Designing a minibinder against a FeoB GTPase domain

A methionine projects from a helix in the middle of this binding site, its flexible, nonpolar side chain lying near a strand. It belongs to the target, a FeoB small GTPase domain-containing protein from Bacillales.

Target sequence: MTQSYCILGNPNVGKTSLFNALTGSYEYIGNWSGVTVEKKVGKLKDNVGDLVDLPGIYDLSPISKDETVVTDYLMSTSFTGMINIIDACQLKRNLNLTIQLMELNKPTIIGLNM

The starting binder, 78 residues long: MTEEEKRKIAEKVVEIYKEYGYDPKEDGDGYESYEEYEEDVFERLSNISEDNLENLKELLELIKENKDNKKFYILRSR

Folding the sequences together gives this model.
């Protein structure tokens, strides 16, 4: 069974740079089904599995297209765990999302950028 | 984790926000006070697993102890 991780956080927390550092090759670049929101899936190095690059969001309320994509994915998709990137420069917004993600009770790796 | 321990986690969240200059009245997030925000956090912690509560504790300690350090930290769930 292939392991699958998703990476998420607030916009502009350095998520793209970390995604590129963690992946060795792209499996897919396109849009999420039915919306004009970019979707990237990469192969994690050392054949660990896939990494799904979720849109940057501030919370799990499905108001925007980006929030809807993330919320639908987290509620409907089976994945091994989440990588949550946090930027201490806007800590309140970042921690709010992190607490929401923790309520899902899925394995989570936290990247803290001080 | 006991309810008292969860309360201390919520208190720590508010303490850190105060240190970072957050004011619920000024920042417009719908809270009337720090105490109201703390209560909201406390109640939400009841929905969080023990492993994630420990991760949150460690995260808050790292944030508080390293406010002036420009570093990247990784916390893994166990």
């Amino acid at each position: 069974m292939t392991q699958s991780y998703c990476i998420l956080g607030n916009p502009n927390v350095g998520k793209t740079s970390l995604f590129n550092a963690l992946t060795g090759s792209y499996e897919y670049i396109g849009n999420w089904s039915g919306v004009t929101v970019e979707k990237k899936v990469g192969k994690l190095k050392d054949n660990v599995g896939d990494l799904v690059d979720l849109p940057g969001i501030y919370d799990l309320s499905p108001i925007s297209k980006d929030e809807t994509v993330v919320t639908d994915y987290l509620m409907s998709t089976s994945f091994t765990g989440m990588i949550n990137i946090i930027d201490a420069c806007q800590l309140k917004r970042n921690l709010n999302l992190t607490i929401q993600l923790m309520e899902l009770n899925k394995p989570t790796i936290i990247g803290l950028n001080m | 984790m006991t309810e008292e321990e969860k309360r201390k986690i919520a208190e720590k969240v508010v303490e850190i926000y105060k240190e970072y200059g957050y004011d619920p009245k000024e920042d417009g997030d719908g809270y009337e006070s720090y105490e109201e925000y703390e209560e909201d956090v406390f109640e939400r912690l009841s929905n969080i697993s023990e492993d994630n509560l420990e991760n949150l504790k460690e995260l808050l300690e790292l944030i508080k102890e390293n406010k002036d350090n420009k570093k990247f930290y990784i916390l893994r769930s166990r």

At the start, the binder's third helix lies against that methionine, Met102, and the target's Leu91, Leu95, Ile110 and Leu112. A binder strand and its flanking loops form backbone hydrogen bonds along the target from Thr108 to Met114, while salt bridges reach the target's Lys92 and Glu103.

Every structure and outcome here reflects a computed view of the interface, not a laboratory measurement. Each round makes one substitution in the reference, the best design so far, and is judged against it.

1. What's the verdict on histidine in place of the binder's Phe72? Unfavorable: binding is predicted to weaken. Phe72 sits on the binder's strand and rests against the target's Gly111, Leu112 and Asn113. With histidine, the binder cannot be placed reliably, so there are no new contacts to read. A smaller, more polar ring probably covers this stretch less well, and the reference keeps phenylalanine.

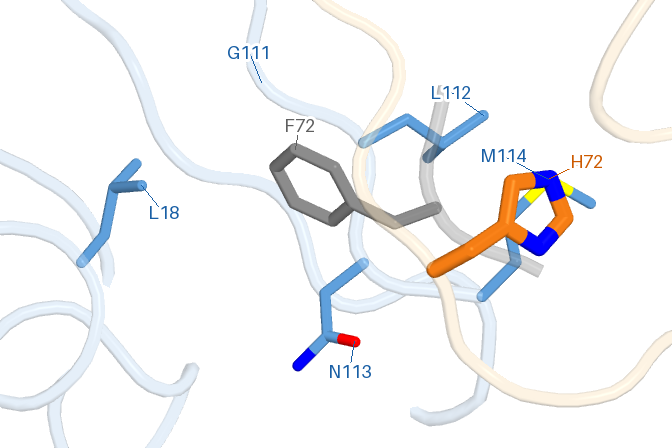
Histidine (orange) in place of Phe72 (gray), with the target's Leu18 and Gly111 through Met114 in blue. The close-ups each come from a single predicted structure, whose polar contacts are dashed; a bond that most other predictions lack is treated as absent in the text.

2. Suppose the binder has valine in place of Leu56: what happens to binding? It is predicted to weaken. Leu56, on the third helix, leans against the target's Met102, whereas the valine variant has no dependable modelled position. Valine is also nonpolar, but it is shorter and less at home in a helix, so it may fail to reach the methionine. Leucine stays.

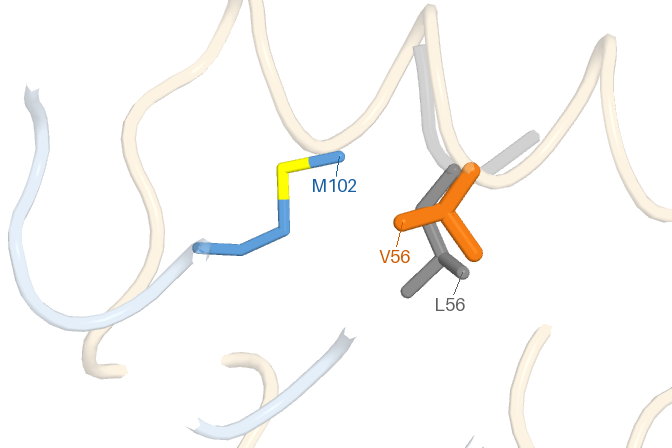
Valine in place of Leu56, beside the target's Met102.

3. What's the likely effect of tryptophan in place of the binder's Lys70? A loss in predicted binding. This loop lysine only grazes the target's Met114, and the variant's placement is uncertain, so the contacts do not explain the loss. A bulky ring may simply be awkward where a flexible, charged side chain is comfortable. The reference is unchanged.

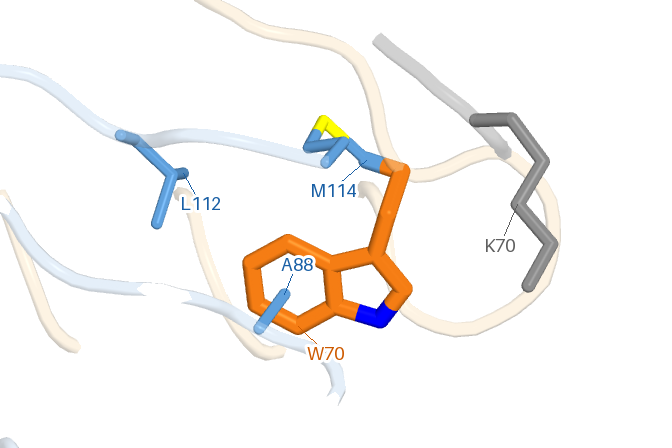
Tryptophan in place of Lys70, with the target's Ala88, Leu112 and Met114.

4. What's the predicted effect of leucine in place of the binder's Ile74? Neutral. This strand residue brushes the target's Ile109 and Ile110, and leucine adds only an equally faint touch on Gly111. Exchanging two nonpolar side chains of the same size seems to matter little when neither presses on the target. Isoleucine stays.

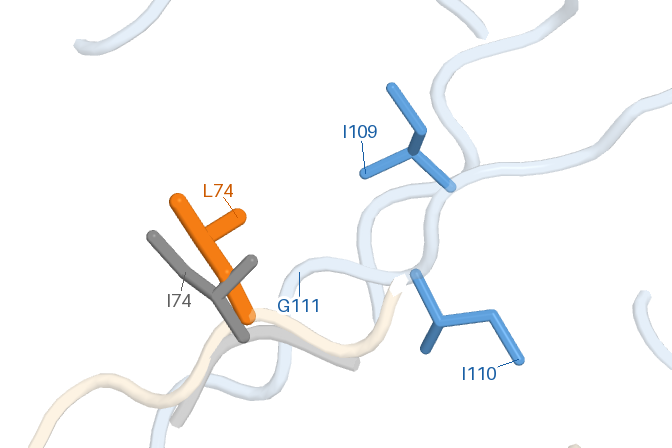
Leucine in place of Ile74, with the target's Ile109, Ile110 and Gly111.

5. Does glutamate in place of Tyr73 make this a weaker binder? Yes, weaker in the prediction. On the binder's strand, Tyr73 makes a backbone-to-backbone hydrogen bond with the target's Leu112 and lays its side chain against Leu112 and Met114. The glutamate variant yields no trustworthy arrangement. Its backbone could make the same bond, so the likelier trouble is a negative charge beside two nonpolar residues. The substitution is dropped.

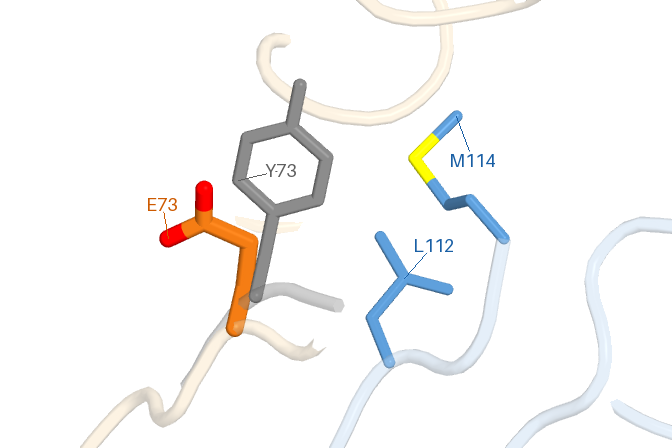
Glutamate in place of Tyr73, with the target's Leu112 and Met114.

6. How would you rate glutamate in place of the binder's Tyr22? Neutral, most likely, with computed binding about the same. The loop tyrosine rests on the target's Lys92. Glutamate instead touches the target's Leu91 and hydrogen-bonds to the backbone of Leu91 and Lys92. The new contacts may roughly repay the lost one, and the reference keeps tyrosine.

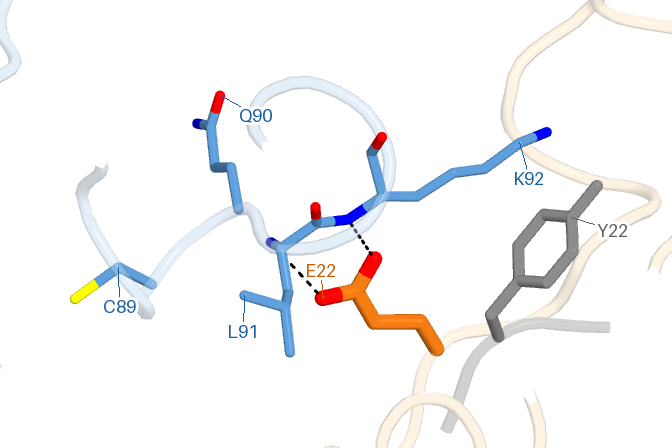
Glutamate in place of Tyr22, with the target's Cys89, Gln90, Leu91 and Lys92.

7. What's the verdict on lysine in place of the binder's Leu56? Very unfavorable: predicted binding is far weaker. Leucine gives the third helix a nonpolar contact with the target's Met102, and with lysine no convincing complex emerges. Burying a charge means stripping away its water, which plausibly costs more than shortening the side chain to valine does. Leucine remains.

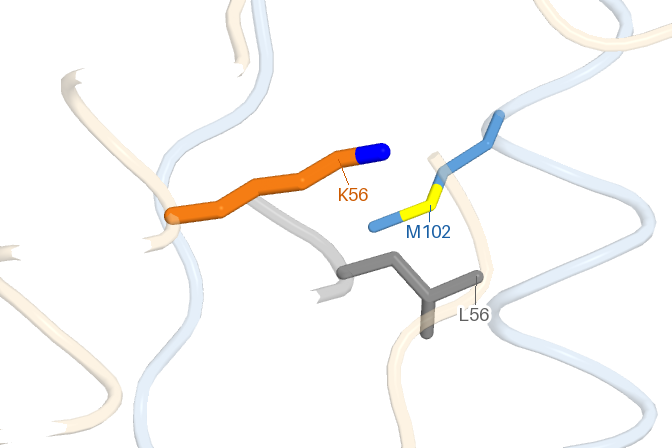
Lysine in place of Leu56, laid onto the reference's pose beside the target's Met102.

8. Suppose the binder carries lysine in place of Phe72: how does binding respond? It is expected to weaken. The strand loses the ring that covers the target's Gly111 through Asn113, and where the variant sits is unclear. Together with the histidine result, this suggests that the position needs a broad nonpolar surface. The reference stands.

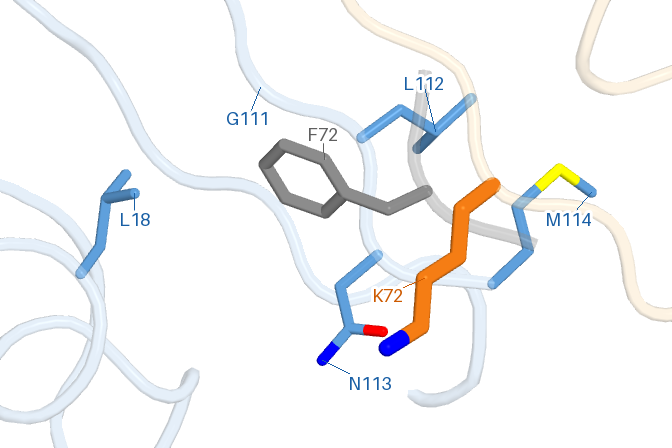
Lysine in place of Phe72, with the target's Leu18 and Gly111 through Met114.

9. What's the likely effect of leucine in place of the binder's Asn55? A large gain in predicted binding. From the third helix, asparagine only skims the target's Met102 and Thr108. Leucine settles against both and also reaches Ile110. It probably fills a largely nonpolar space between the target's helix and strand that suits a polar amide poorly. This design becomes the reference.

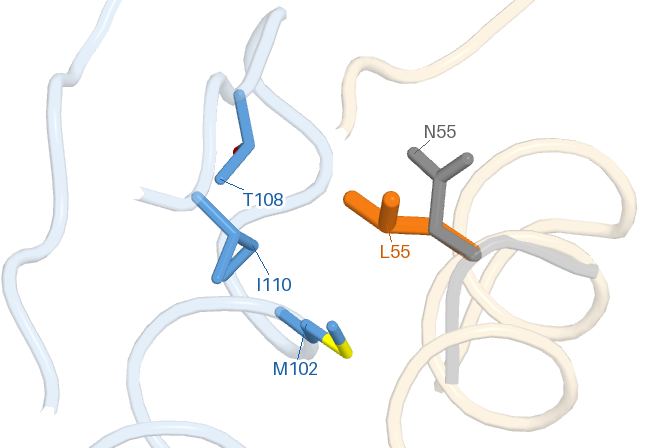
Leucine in place of Asn55, with the target's Met102, Thr108 and Ile110.

10. What's the predicted effect of glutamine in place of the binder's Tyr17? Positive. On the first helix, glutamine keeps tyrosine's hydrogen bond to the backbone of the target's Lys92, and its contacts with Lys92 and Leu95. Nearby, the binder's Val13 and Ile16 now meet the target's Ile99 and Leu95, respectively. The slimmer side chain may let the helix sit closer. Gln17 joins Leu55 in the reference.

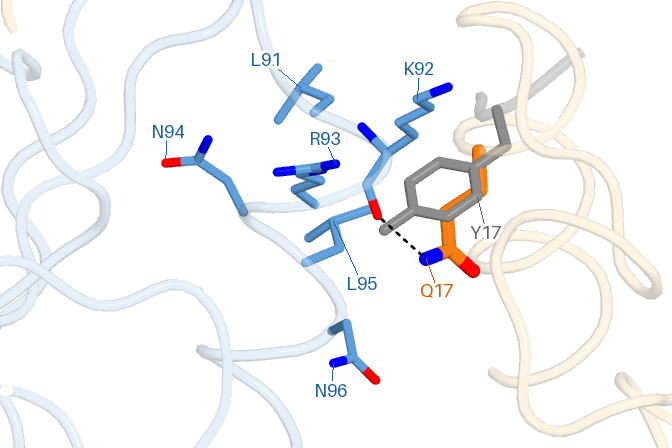
Glutamine in place of Tyr17, with the target's Leu91 through Asn96.

11. Does asparagine in place of Ser49 make this a weaker binder? No, it is predicted to be a stronger one. In this binder loop, either residue touches the target's Asn105 and makes a backbone hydrogen bond to it, so the local contacts do not explain the gain. Elsewhere, the binder's Arg44 picks up contact with the target's Ile99, and its Asn47 hydrogen-bonds to the target's Glu103, while its Ile16 leaves the target's Leu95. A small shift in seating may be responsible. Asn49 is carried forward.

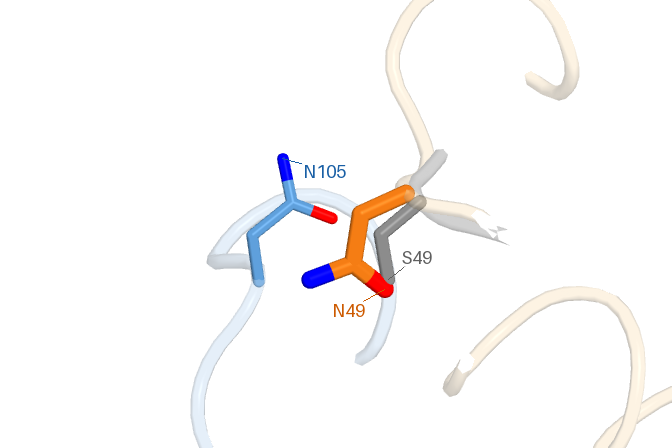
Asparagine in place of Ser49, beside the target's Asn105.

12. How would you rate arginine in place of the binder's Lys12? Most likely neutral for predicted binding. Both are positively charged, and neither holds a lasting contact with the target from this spot on the first helix. The binder's Asp29 comes near the like-charged Asp59 of the target, and its Gln17 loses a hydrogen bond that the reference makes to the target's Asn96, apparently at little cost. Lysine stays.

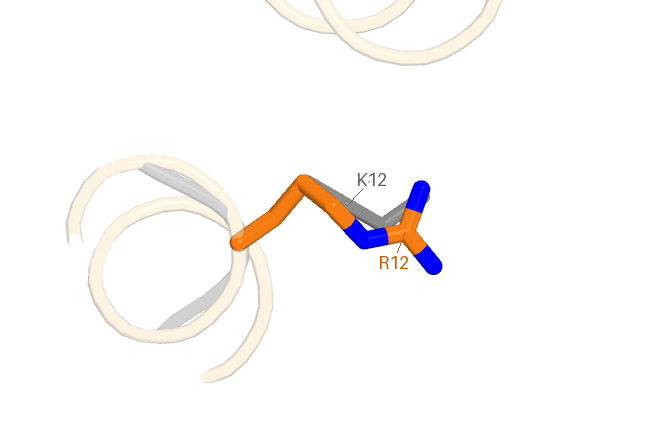
Arginine in place of Lys12, with no target residue close enough to draw.

13. What's the verdict on lysine in place of the binder's Glu26? Indifferent: no real change is predicted. Neither side chain steadily engages the target from this loop, which probably explains why even a charge reversal is tolerated. The bond between the binder's Gln17 and the target's Asn96 again disappears, hinting that it contributes little. The reference keeps glutamate.

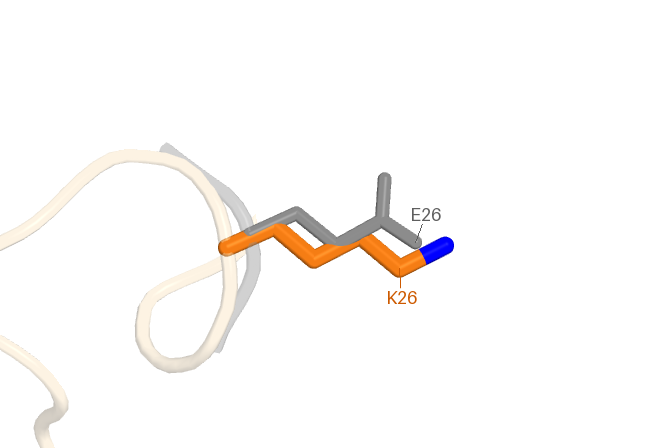
Lysine in place of Glu26, with no target residue near enough to show.

14. Suppose the binder has lysine in place of Tyr37: what happens to binding? Little change is predicted. Tyrosine, on the second helix, hydrogen-bonds to the target's Asn96, and lysine does too, so either polar tip seems to serve. Other binder contacts shuffle, with gains at the target's Leu95 and Lys92 and losses at its Lys92, Ile99 and Leu112. Tyrosine is retained.

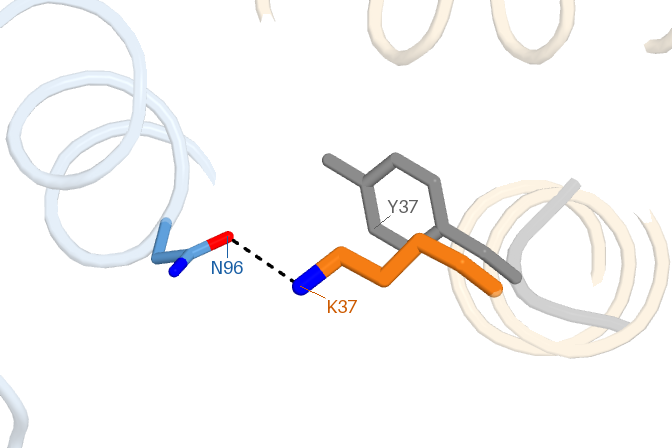
Lysine in place of Tyr37, beside the target's Asn96.

15. What's the likely effect of methionine in place of the binder's Tyr73? No real change in modelled binding. Methionine preserves the strand's backbone bond to the target's Leu112 and still lies against Leu112 and Met114. The binder's Asn66 gains contact with that Met114, while its Leu62 loses Leu112. Set beside the glutamate result, this suggests that nonpolar bulk matters here and a ring is optional. The reference keeps tyrosine.

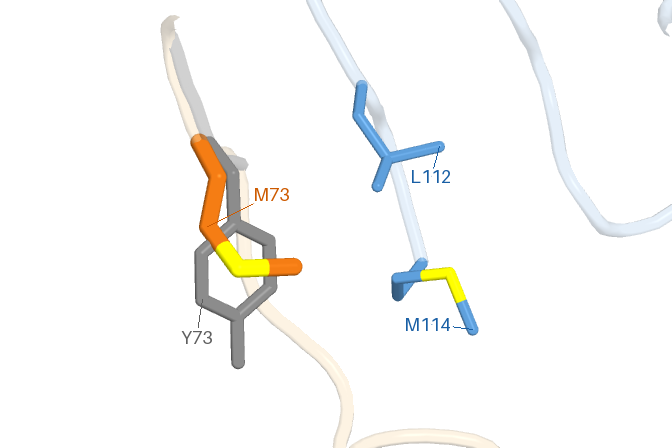
Methionine in place of Tyr73, with the target's Leu112 and Met114.

16. In brief, what's the predicted effect of aspartate in place of the binder's Leu56? Strongly negative. In the reference, this leucine touches both Ile99 and Met102 of the target, while the aspartate variant cannot be positioned with any certainty. Since both signs of charge fare badly, the likely cause is burying any charge on this nonpolar patch. Leucine is kept.

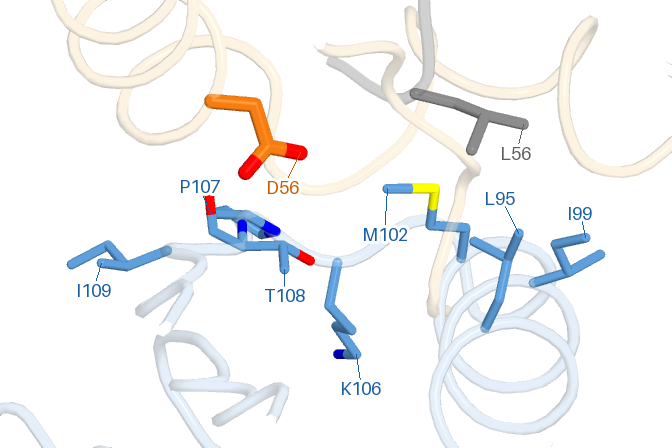
Aspartate in place of Leu56, laid onto the reference's pose, with target residues including Leu95, Ile99 and Met102.

The best design is the reference from round 11, with leucine in place of Asn55, glutamine in place of Tyr17 and asparagine in place of Ser49. It is predicted to bind far better than the start, and its interface is modelled with confidence.

Final sequence: MTEEEKRKIAEKVVEIQKEYGYDPKEDGDGYESYEEYEEDVFERLSNINEDNLELLKELLELIKENKDNKKFYILRSR

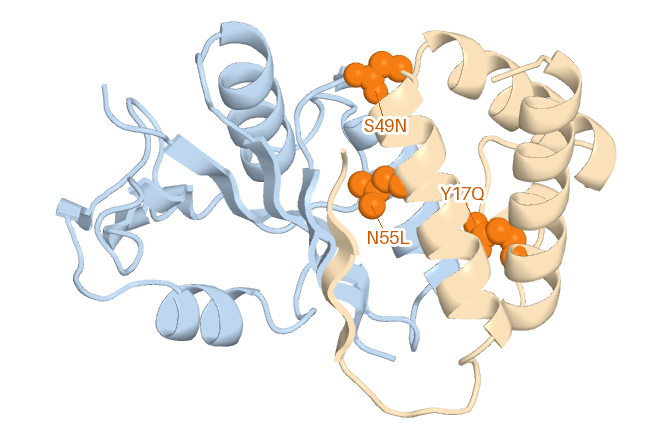
The whole final complex, with the target pale blue, the binder pale orange and the side chains that differ from the start as orange spheres.

What does this target want from a binder? The predictions favor nonpolar cover around its Met102, with leucine at binder position 55 reaching the target's Thr108 and Ile110, and leucine at 56 reaching its Ile99. They also favor a strand paired with the target's own, carrying phenylalanine at binder position 72 and a sizeable, largely nonpolar side chain, tyrosine or methionine, at 73.

Around that core, the predictions favor glutamine at binder position 17, bonded to the backbone of the target's Lys92, and asparagine at 49, beside the target's Asn105. Binder positions 12, 22, 26, 37 and 74 each tolerate the one alternative tried. The things to avoid in the binder are histidine or lysine at 72, glutamate at 73, tryptophan at 70, the shorter valine at 56 and, above all, a charge of either sign at 56.